# Notes on a Nanobody Binder for a PqqD Family Protein

The target is a PqqD family protein from Spirosoma.

Target sequence: MIVNQYIISPAIVCENFDNEVIIVNMSRGHYYSLRDASFTIWQGLAAGLSPENLLAYLTTTYTVEENALHQPLRYFLDQLAMEGLIIEGTPAQVDTLPAPENRQAFTSPTLEIYTDMADLLALDPIHDVSPVEGWPIKK

Starting binder, a nanobody: QVQLQESGGGLVQPGGSLRLSCAASGSISSINVMGWYRQAPGKQREPVAISSGTGYTKYAEPVKGRFTISRDNAQNKVYLQMNSLKPEDTAVYYCWLRQFRVKDLSWGQGTQVTVSS

Here is the predicted structure of the unmutated complex.
């Protein structure tokens, strides 16, 4: 199915730090740190931009031709969807994002997935899983 | 260093209620998750509930509808209201806090809850 609009999953908690966003997927217990183009794409999704409008926004932000953005953007959006960070849906509103003064060099977006807290954050029963990081112990 | 202190455990009859409290002290970043785990004698440890600083909550199936987790973000406290308690809820309850900017996980020392007539 071709997805024309996304919303951020309600199970997502995130916070911006300068040019980075830290994302926690409370349903799966994964967490992520997005920078550079990945950060910019996330900000666009949080603002309610469609994939088409994200593409346009990226061409105003980065020194890259639109034709070179299609595959990297689609691939990254598919990764976000596979991780359950975005789901099909119509945003309640679409916010305006600032235009940058200078376009930056483009590096393809990547998704780093941290899973060391999966059982704890996802409330999975202890079954065929590694021990939770740090069992309560005396000093 | 973050330190966690649980309180509110005790002995209660079946059908009764208890409210657990956990206070976190130390340097705590704004993006964090707090929750509860429990371990009954001779049983594997199991999750109970989690709460984010943004109001997201999730409950393990055995406690849904009976337990309510809540947070006081200003004081970095998490609470567990336990209603309709059953003997199966007897366990040591542990509070935990996970920070994501500094990648830290802290555990409390535990508080005993005993549900018995």

The structures described here, and the verdicts of better or worse, were all computed and never measured at the bench; residues are numbered sequentially along each chain.

1. The first mutant carried two changes, Lys58→Ile in CDR2 and Arg98→Phe in CDR3 (the CDRs are the nanobody's binding loops). Lys58 had packed on the target's Leu123. Arg98 had hydrogen-bonded to Tyr31, formed a salt bridge with Asp116 and packed on Met117. Once both changes were made, the binder was predicted to grip the target more tightly than the starting design did, and it became the current lead. Ile58 stayed on Leu123, while Phe98 packed on Tyr31 and Met117. The pose shifted, and the binder's Lys103 now reached Tyr31 and Tyr114. Apolar side chains probably suited these neighbours well enough to outweigh the lost salt bridge.

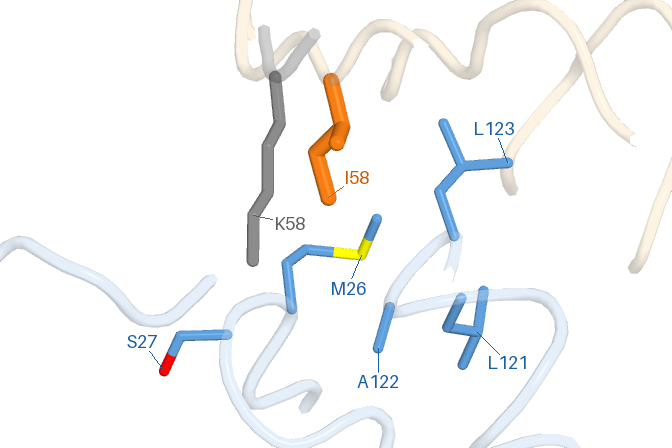
Close-up of Lys58→Ile near the target's Met26, Leu121 and Leu123, with the old side chain in gray, the new one in orange and the target's residues in blue. Only one of the repeated predictions is pictured each time, with dashes for its possible hydrogen bonds; the text goes by what most predictions agree on, which may be fewer bonds.

2. The second mutant combined Phe98→Tyr and Leu105→Tyr, both in CDR3. Phe98 had packed on the target's Tyr31 and Met117, and Leu105 had only grazed Met117. After these changes, the model showed a loss in affinity relative to the current lead, which was kept. Yet Tyr98 hydrogen-bonded to Tyr31 and Asp116 and still packed on Met117, and Tyr105 packed on Met117 and Pro136. In the shifted pose, the binder's Ile58 moved from Leu123 to Leu121. The contacts do not explain the loss.

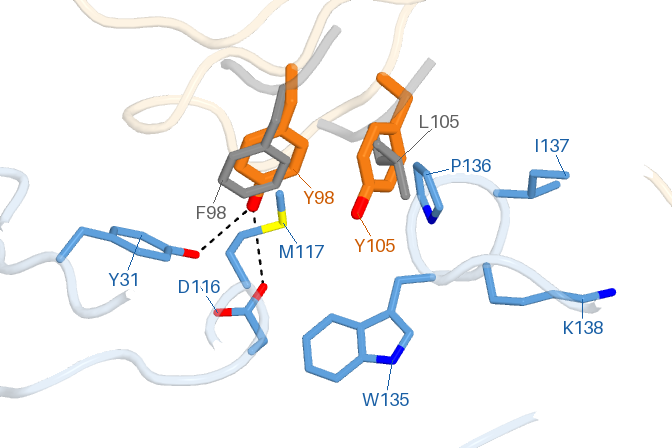
Close-up of Phe98→Tyr and Leu105→Tyr, with the target's Tyr31, Asp116, Met117 and Pro136.

3. The third mutant paired Ser29→Phe in CDR1 with Phe98→Tyr in CDR3. Ser29 had lain only lightly against the target's Glu15 and Phe17; Phe98 had packed on Tyr31 and Met117. With both changes, the overall complex seemed much more loosely bound in the model, and the current lead stood. Phe29 found no lasting partner on the target. Tyr98 kept Met117 and hydrogen-bonded to Tyr31. The pose moved again, and the contacts alone do not say which change did the harm.

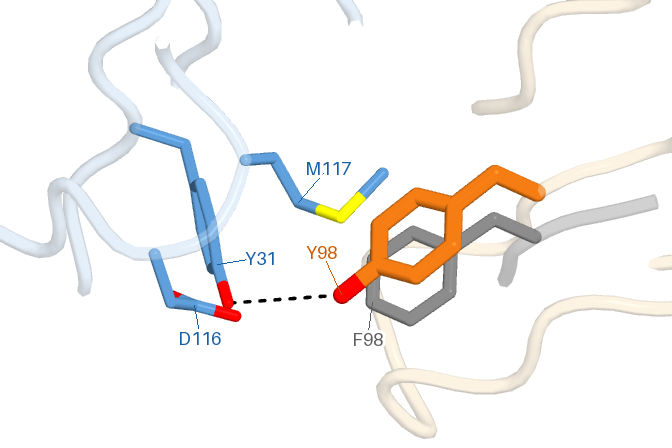
Close-up of Phe98→Tyr, with the target's Tyr31, Asp116 and Met117.

4. The fourth mutant made Ser29→Gly in CDR1 and Lys103→Arg in CDR3. Ser29 had made only slight contact with the target's Glu15 and Phe17, and Lys103 had packed on Tyr31 and Tyr114. Versus the current lead, this variant was predicted to be the stronger binder, and it took over as the current lead. Gly29 touched nothing steadily. Arg103 held both tyrosines and added a hydrogen bond to Tyr31, and in the shifted pose the binder's Arg45 packed on Trp135. The new hydrogen bond may have helped, but the glycine's share cannot be separated out.

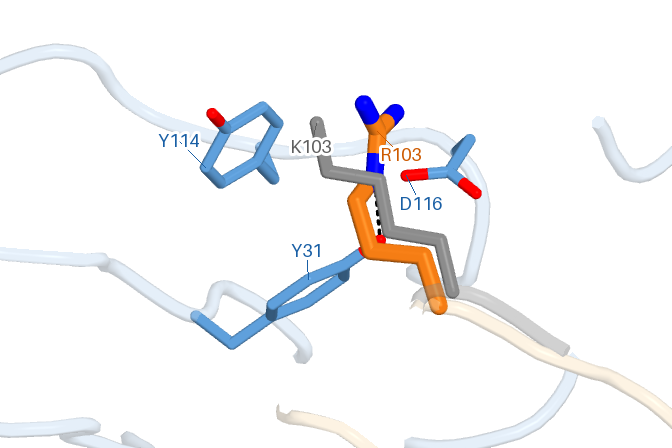
Close-up of Lys103→Arg, with the target's Tyr31, Tyr114 and Asp116.

5. The fifth mutant joined Tyr56→Met in CDR2 to Phe98→Thr in CDR3. Tyr56 had packed on the target's Met26, and Phe98 on Tyr31 and Met117. Scored against the current lead, the mutant was predicted to be far worse, so the lead was unchanged. Met56 still packed on Met26, but Thr98 was left with only a slight touch on Met117, and the binder's Trp107 lost Leu120. Threonine is smaller and more polar than phenylalanine, which probably left this apolar contact poorly filled.

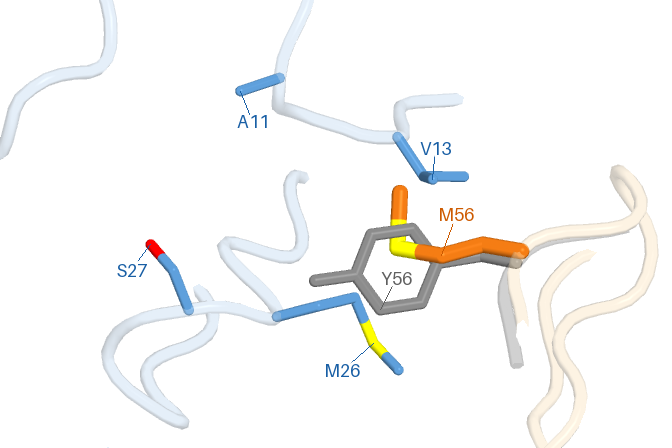
Close-up of Tyr56→Met, with the target's Ala11, Val13 and Met26.

6. The sixth mutant combined Ser30→Asp in CDR1 with Leu105→Asn in CDR3. Ser30 had hydrogen-bonded to the target's Glu15. Leu105 had packed on Met117, Leu120 and Lys138. In silico, the variant's affinity declined relative to the current lead, which was retained. Asp30 now sat close to Glu15, acid beside acid, while Asn105 kept only marginal contact with Leu120. The binder's Arg45 also lost Trp135. Repulsion between the two acids is a likely contributor, though the asparagine may have cost something too.

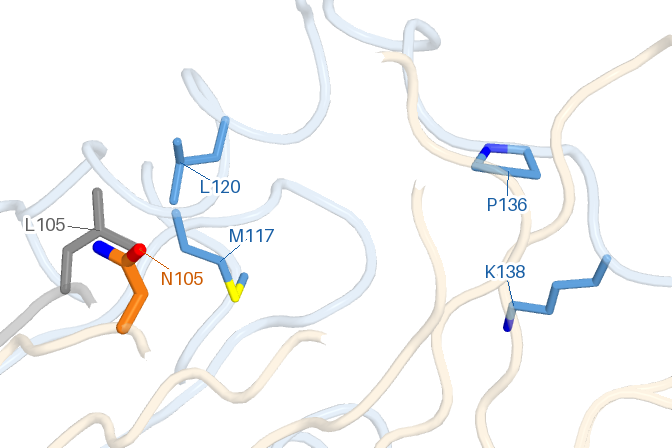
Close-up of Leu105→Asn, with the target's Met117, Leu120, Pro136 and Lys138.

7. The seventh mutant carried Val33→Ile in CDR1 and Arg101→Tyr in CDR3. Val33 had packed on the target's Leu121. Arg101 had packed on Phe17 and Ile22 and formed a salt bridge with Glu20. Once these changes were in place, the binder was predicted to grip the target far more loosely than the current lead, which held its place. The pose shifted, Ile33 was left with a faint contact to Val24, and Tyr101 had no steady contact at all. Tyrosine cannot replace arginine's positive charge opposite Glu20, a plausible part of the loss.

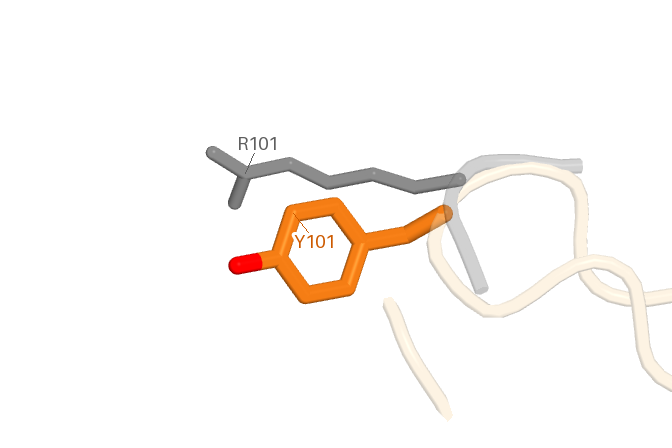
Close-up of Arg101→Tyr, with the old binder laid onto the new pose and no target residue close enough to be drawn.

8. The eighth mutant made Val33→Gly in CDR1 and Leu105→Ser in CDR3. Val33 had packed on the target's Leu121, and Leu105 on Met117, Leu120 and Lys138. After these changes, the model showed a large loss in affinity relative to the current lead, which was carried on. Neither new residue kept a steady contact. In the shifted pose, the binder's Arg45, Phe100 and Trp107 also gave up contacts with Trp135, Leu121 and Leu120 respectively. Both replacements are smaller and remove apolar surface, which probably weakened the packing.

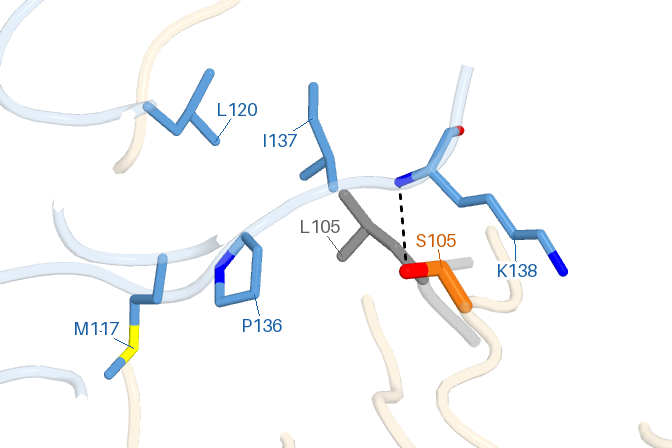
Close-up of Leu105→Ser, with the target's Met117, Leu120, Pro136 and Lys138.

9. The ninth mutant paired Ile50→Met in CDR2 with Leu105→Ile in CDR3. Ile50 had packed on the target's Leu121 and Leu123, and Leu105 on Met117, Leu120 and Lys138. With both changes, the overall complex seemed more loosely bound by the model's reckoning, and the current lead remained. Met50 exchanged Leu123 for Met26, while Ile105 kept only Met117. All four side chains are apolar, so the fault probably lay in shape rather than polarity.

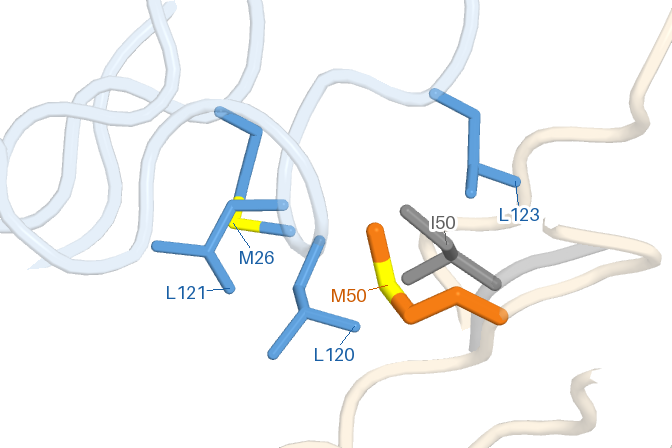
Close-up of Ile50→Met, with the target's Met26, Leu120, Leu121 and Leu123.

10. The tenth mutant combined Phe98→Val and Arg101→Met, both in CDR3. Phe98 had packed on the target's Tyr31 and Met117. Arg101 had packed on Phe17 and Ile22, with a salt bridge to Glu20. Versus the current lead, this variant was predicted to be much the weaker binder, and it was set aside. Val98 lost Tyr31 but kept Met117. Met101 still packed on Phe17 and Ile22, but without the salt bridge. A smaller, non-aromatic residue at 98 and a lost charge at 101 may both have counted.

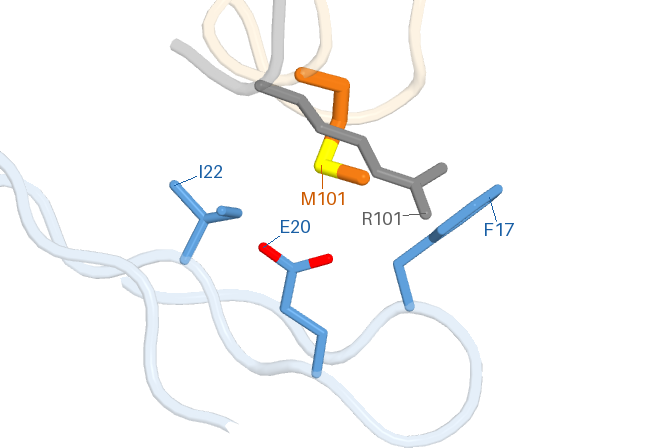
Close-up of Arg101→Met, with the target's Phe17, Glu20 and Ile22.

11. The eleventh mutant changed two neighbours in CDR3, Phe100→Tyr and Arg101→Val. Phe100 had packed on the target's Val24, Tyr31 and Leu121; Arg101 had packed on Phe17 and Ile22 and paired with Glu20. Set against the current lead, the mutant was predicted to be far worse, and the lead did not change. Tyr100 gave up Leu121 and gained Ile22, but Val101 made no steady contact. Valine is shorter than arginine and uncharged, which probably accounts for the contacts lost at 101.

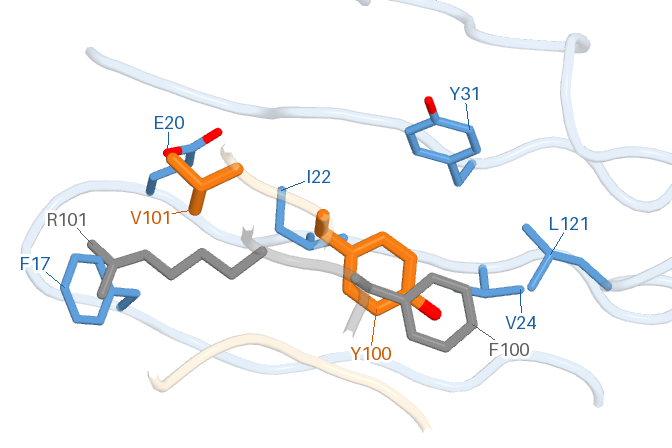
Close-up of Phe100→Tyr and Arg101→Val, with the target's Phe17, Glu20, Ile22, Val24, Tyr31 and Leu121.

12. The twelfth mutant joined Tyr59→Leu in CDR2 to Arg103→Phe in CDR3. Tyr59 had made only slight contact with the target's Leu123. Arg103 had hydrogen-bonded to Tyr31 and packed on Tyr31 and Tyr114. In silico, the variant's affinity fell far below that of the current lead, which was kept. Leu59 touched Leu123 as lightly as before. Phe103 held Tyr31 but lost the hydrogen bond and Tyr114, and in the shifted pose the binder's Arg101 lost Ile22. Phenylalanine brings neither charge nor hydrogen bonding, a likely drawback here.

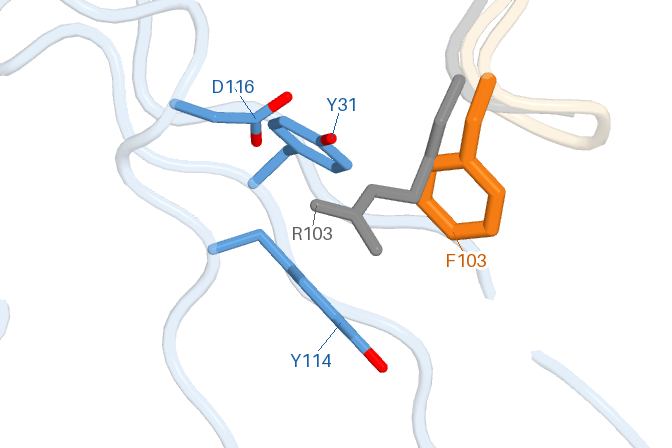
Close-up of Arg103→Phe, with the target's Tyr31, Tyr114 and Asp116.

13. The thirteenth mutant made Gly29→Phe in CDR1 and Phe100→Pro in CDR3. Gly29 had touched nothing steadily, and Phe100 had packed on the target's Val24, Tyr31 and Leu121. Once both changes were made, the binder was predicted to grip the target more tightly than the current lead did, and it became the new lead. Phe29 packed on Phe17, while Pro100 kept Val24 and Tyr31 and added Ile22. The binder's Trp96 picked up Leu121. The new apolar contact at Phe17 may have helped, but the two changes cannot be credited separately.

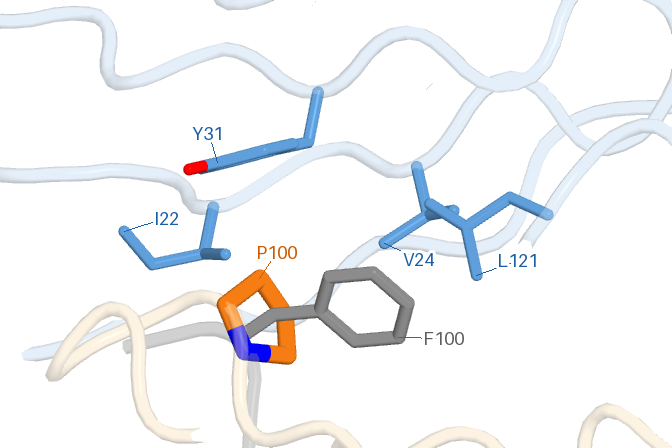
Close-up of Phe100→Pro, with the target's Ile22, Val24, Tyr31 and Leu121.

14. The fourteenth mutant carried Ile50→Phe and Tyr56→Phe, both in CDR2. Ile50 had packed on the target's Leu121 and Leu123, and Tyr56 on Ala11 and Met26. After these changes, the model showed a large loss in affinity relative to the current lead, which stayed in place. Phe50 kept both leucines and added Met26, and Phe56 kept both of its partners. Elsewhere, the binder's Phe29 lost Phe17 and Tyr94 lost Trp135. Phenylalanine is bulkier than isoleucine and may have disturbed the fit, though the contacts at 50 and 56 do not show it.

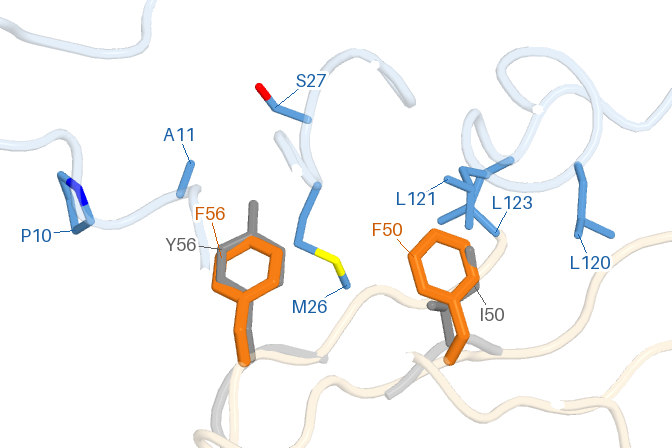
Close-up of Ile50→Phe and Tyr56→Phe, with the target's Ala11, Met26, Leu121 and Leu123.

15. The fifteenth mutant paired Ile31→Pro in CDR1 with Arg101→Asn in CDR3. Ile31 had packed on the target's Val13, Cys14, Glu15, Phe17 and Ile22, and its backbone had hydrogen-bonded to Glu15. Arg101 had packed on Phe17 and Ile22. With both changes, the overall complex seemed far more loosely bound in the computed model, and the current lead was retained. Pro31 kept only Glu15 and Ile22, without the backbone hydrogen bond; Asn101 kept only Ile22, and the binder's Ser30 lost its hydrogen bond to Glu15. This broad loss of contact is the likely reason.

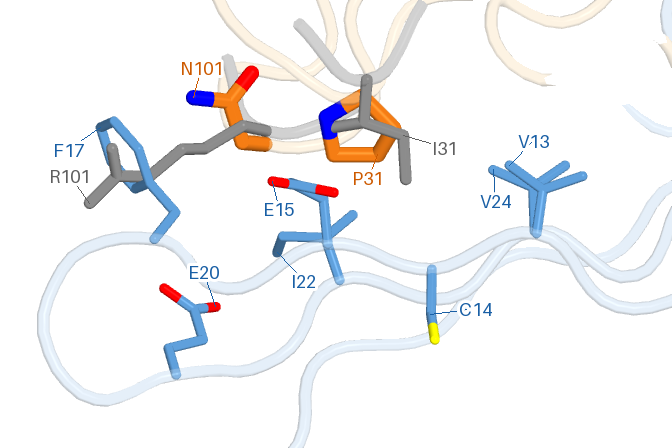
Close-up of Ile31→Pro and Arg101→Asn, with the target's Val13, Cys14, Glu15, Phe17 and Ile22.

16. The sixteenth mutant combined Ile58→Val in CDR2 with Arg103→Lys in CDR3. Ile58 had packed on the target's Met26 and Leu123. Arg103 had hydrogen-bonded to Tyr31, packed on Tyr31 and Tyr114, and formed a salt bridge with Asp116. Versus the current lead, this variant was predicted to be about an equally good binder, so the lead was not replaced. Val58 kept Leu123, and Lys103 still packed on both tyrosines, without the hydrogen bond or salt bridge. Both swaps preserved the character of the side chain, which probably explains the small effect.

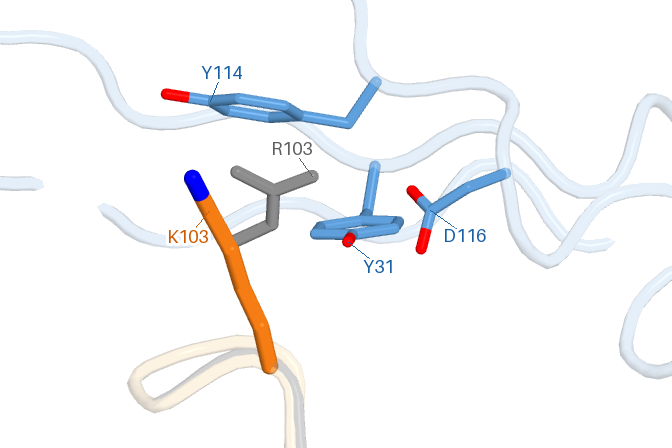
Close-up of Arg103→Lys, with the target's Tyr31, Tyr114 and Asp116.

The best design overall was the thirteenth mutant, predicted to bind far better than the starting design, with moderate confidence in its modelled interface.

Final binder: QVQLQESGGGLVQPGGSLRLSCAASGSIFSINVMGWYRQAPGKQREPVAISSGTGYTIYAEPVKGRFTISRDNAQNKVYLQMNSLKPEDTAVYYCWLFQPRVRDLSWGQGTQVTVSS

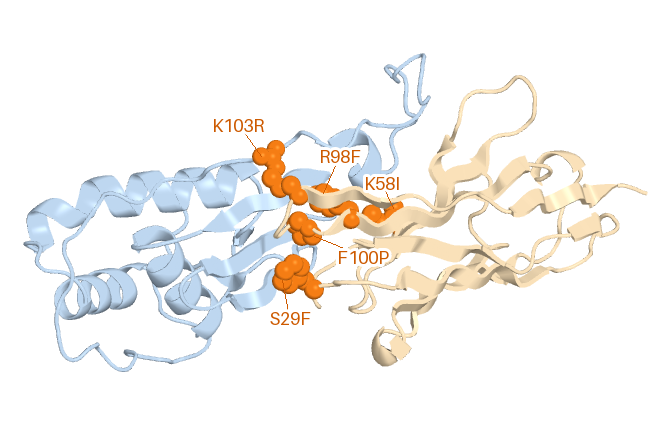
The whole final complex, with the target in pale blue, the binder in pale orange and the side chains that differ from the start as orange spheres.

**What this target wants from a binder**

The predictions favor a largely apolar binding surface with a few well-placed charges. Nearly every change was tested in a pair, so most of these lessons are tentative.

In CDR3, position 98 favors phenylalanine against the target's Tyr31 and Met117; tyrosine, threonine and valine all appeared in weaker mutants. Position 105 favors leucine near Met117 and Leu120, and neither polar substitutes nor isoleucine served as well. Position 101 favors arginine, which packs on Phe17 and Ile22 and can approach Glu20; all four replacements came in far weaker mutants. Position 103 favors a positive charge beside Tyr31, Tyr114 and Asp116, with arginine and lysine apparently interchangeable. Position 100 accepted phenylalanine or proline.

In CDR2, position 58 favors isoleucine or valine near Leu123. Isoleucine at 50 and tyrosine at 56 are best kept. In CDR1, valine at 33 and isoleucine at 31 look worth keeping, as does serine at 30, where an acid would face Glu15. Phenylalanine at 29 depends on its setting: it appeared in both a much weaker mutant and the best one.

What to avoid, then, is polar or undersized side chains against the apolar patches, added negative charge near Glu15, and loss of positive charge at 101 or 103. An extra hydrogen bond is no guarantee of a gain, as tyrosine at 98 showed.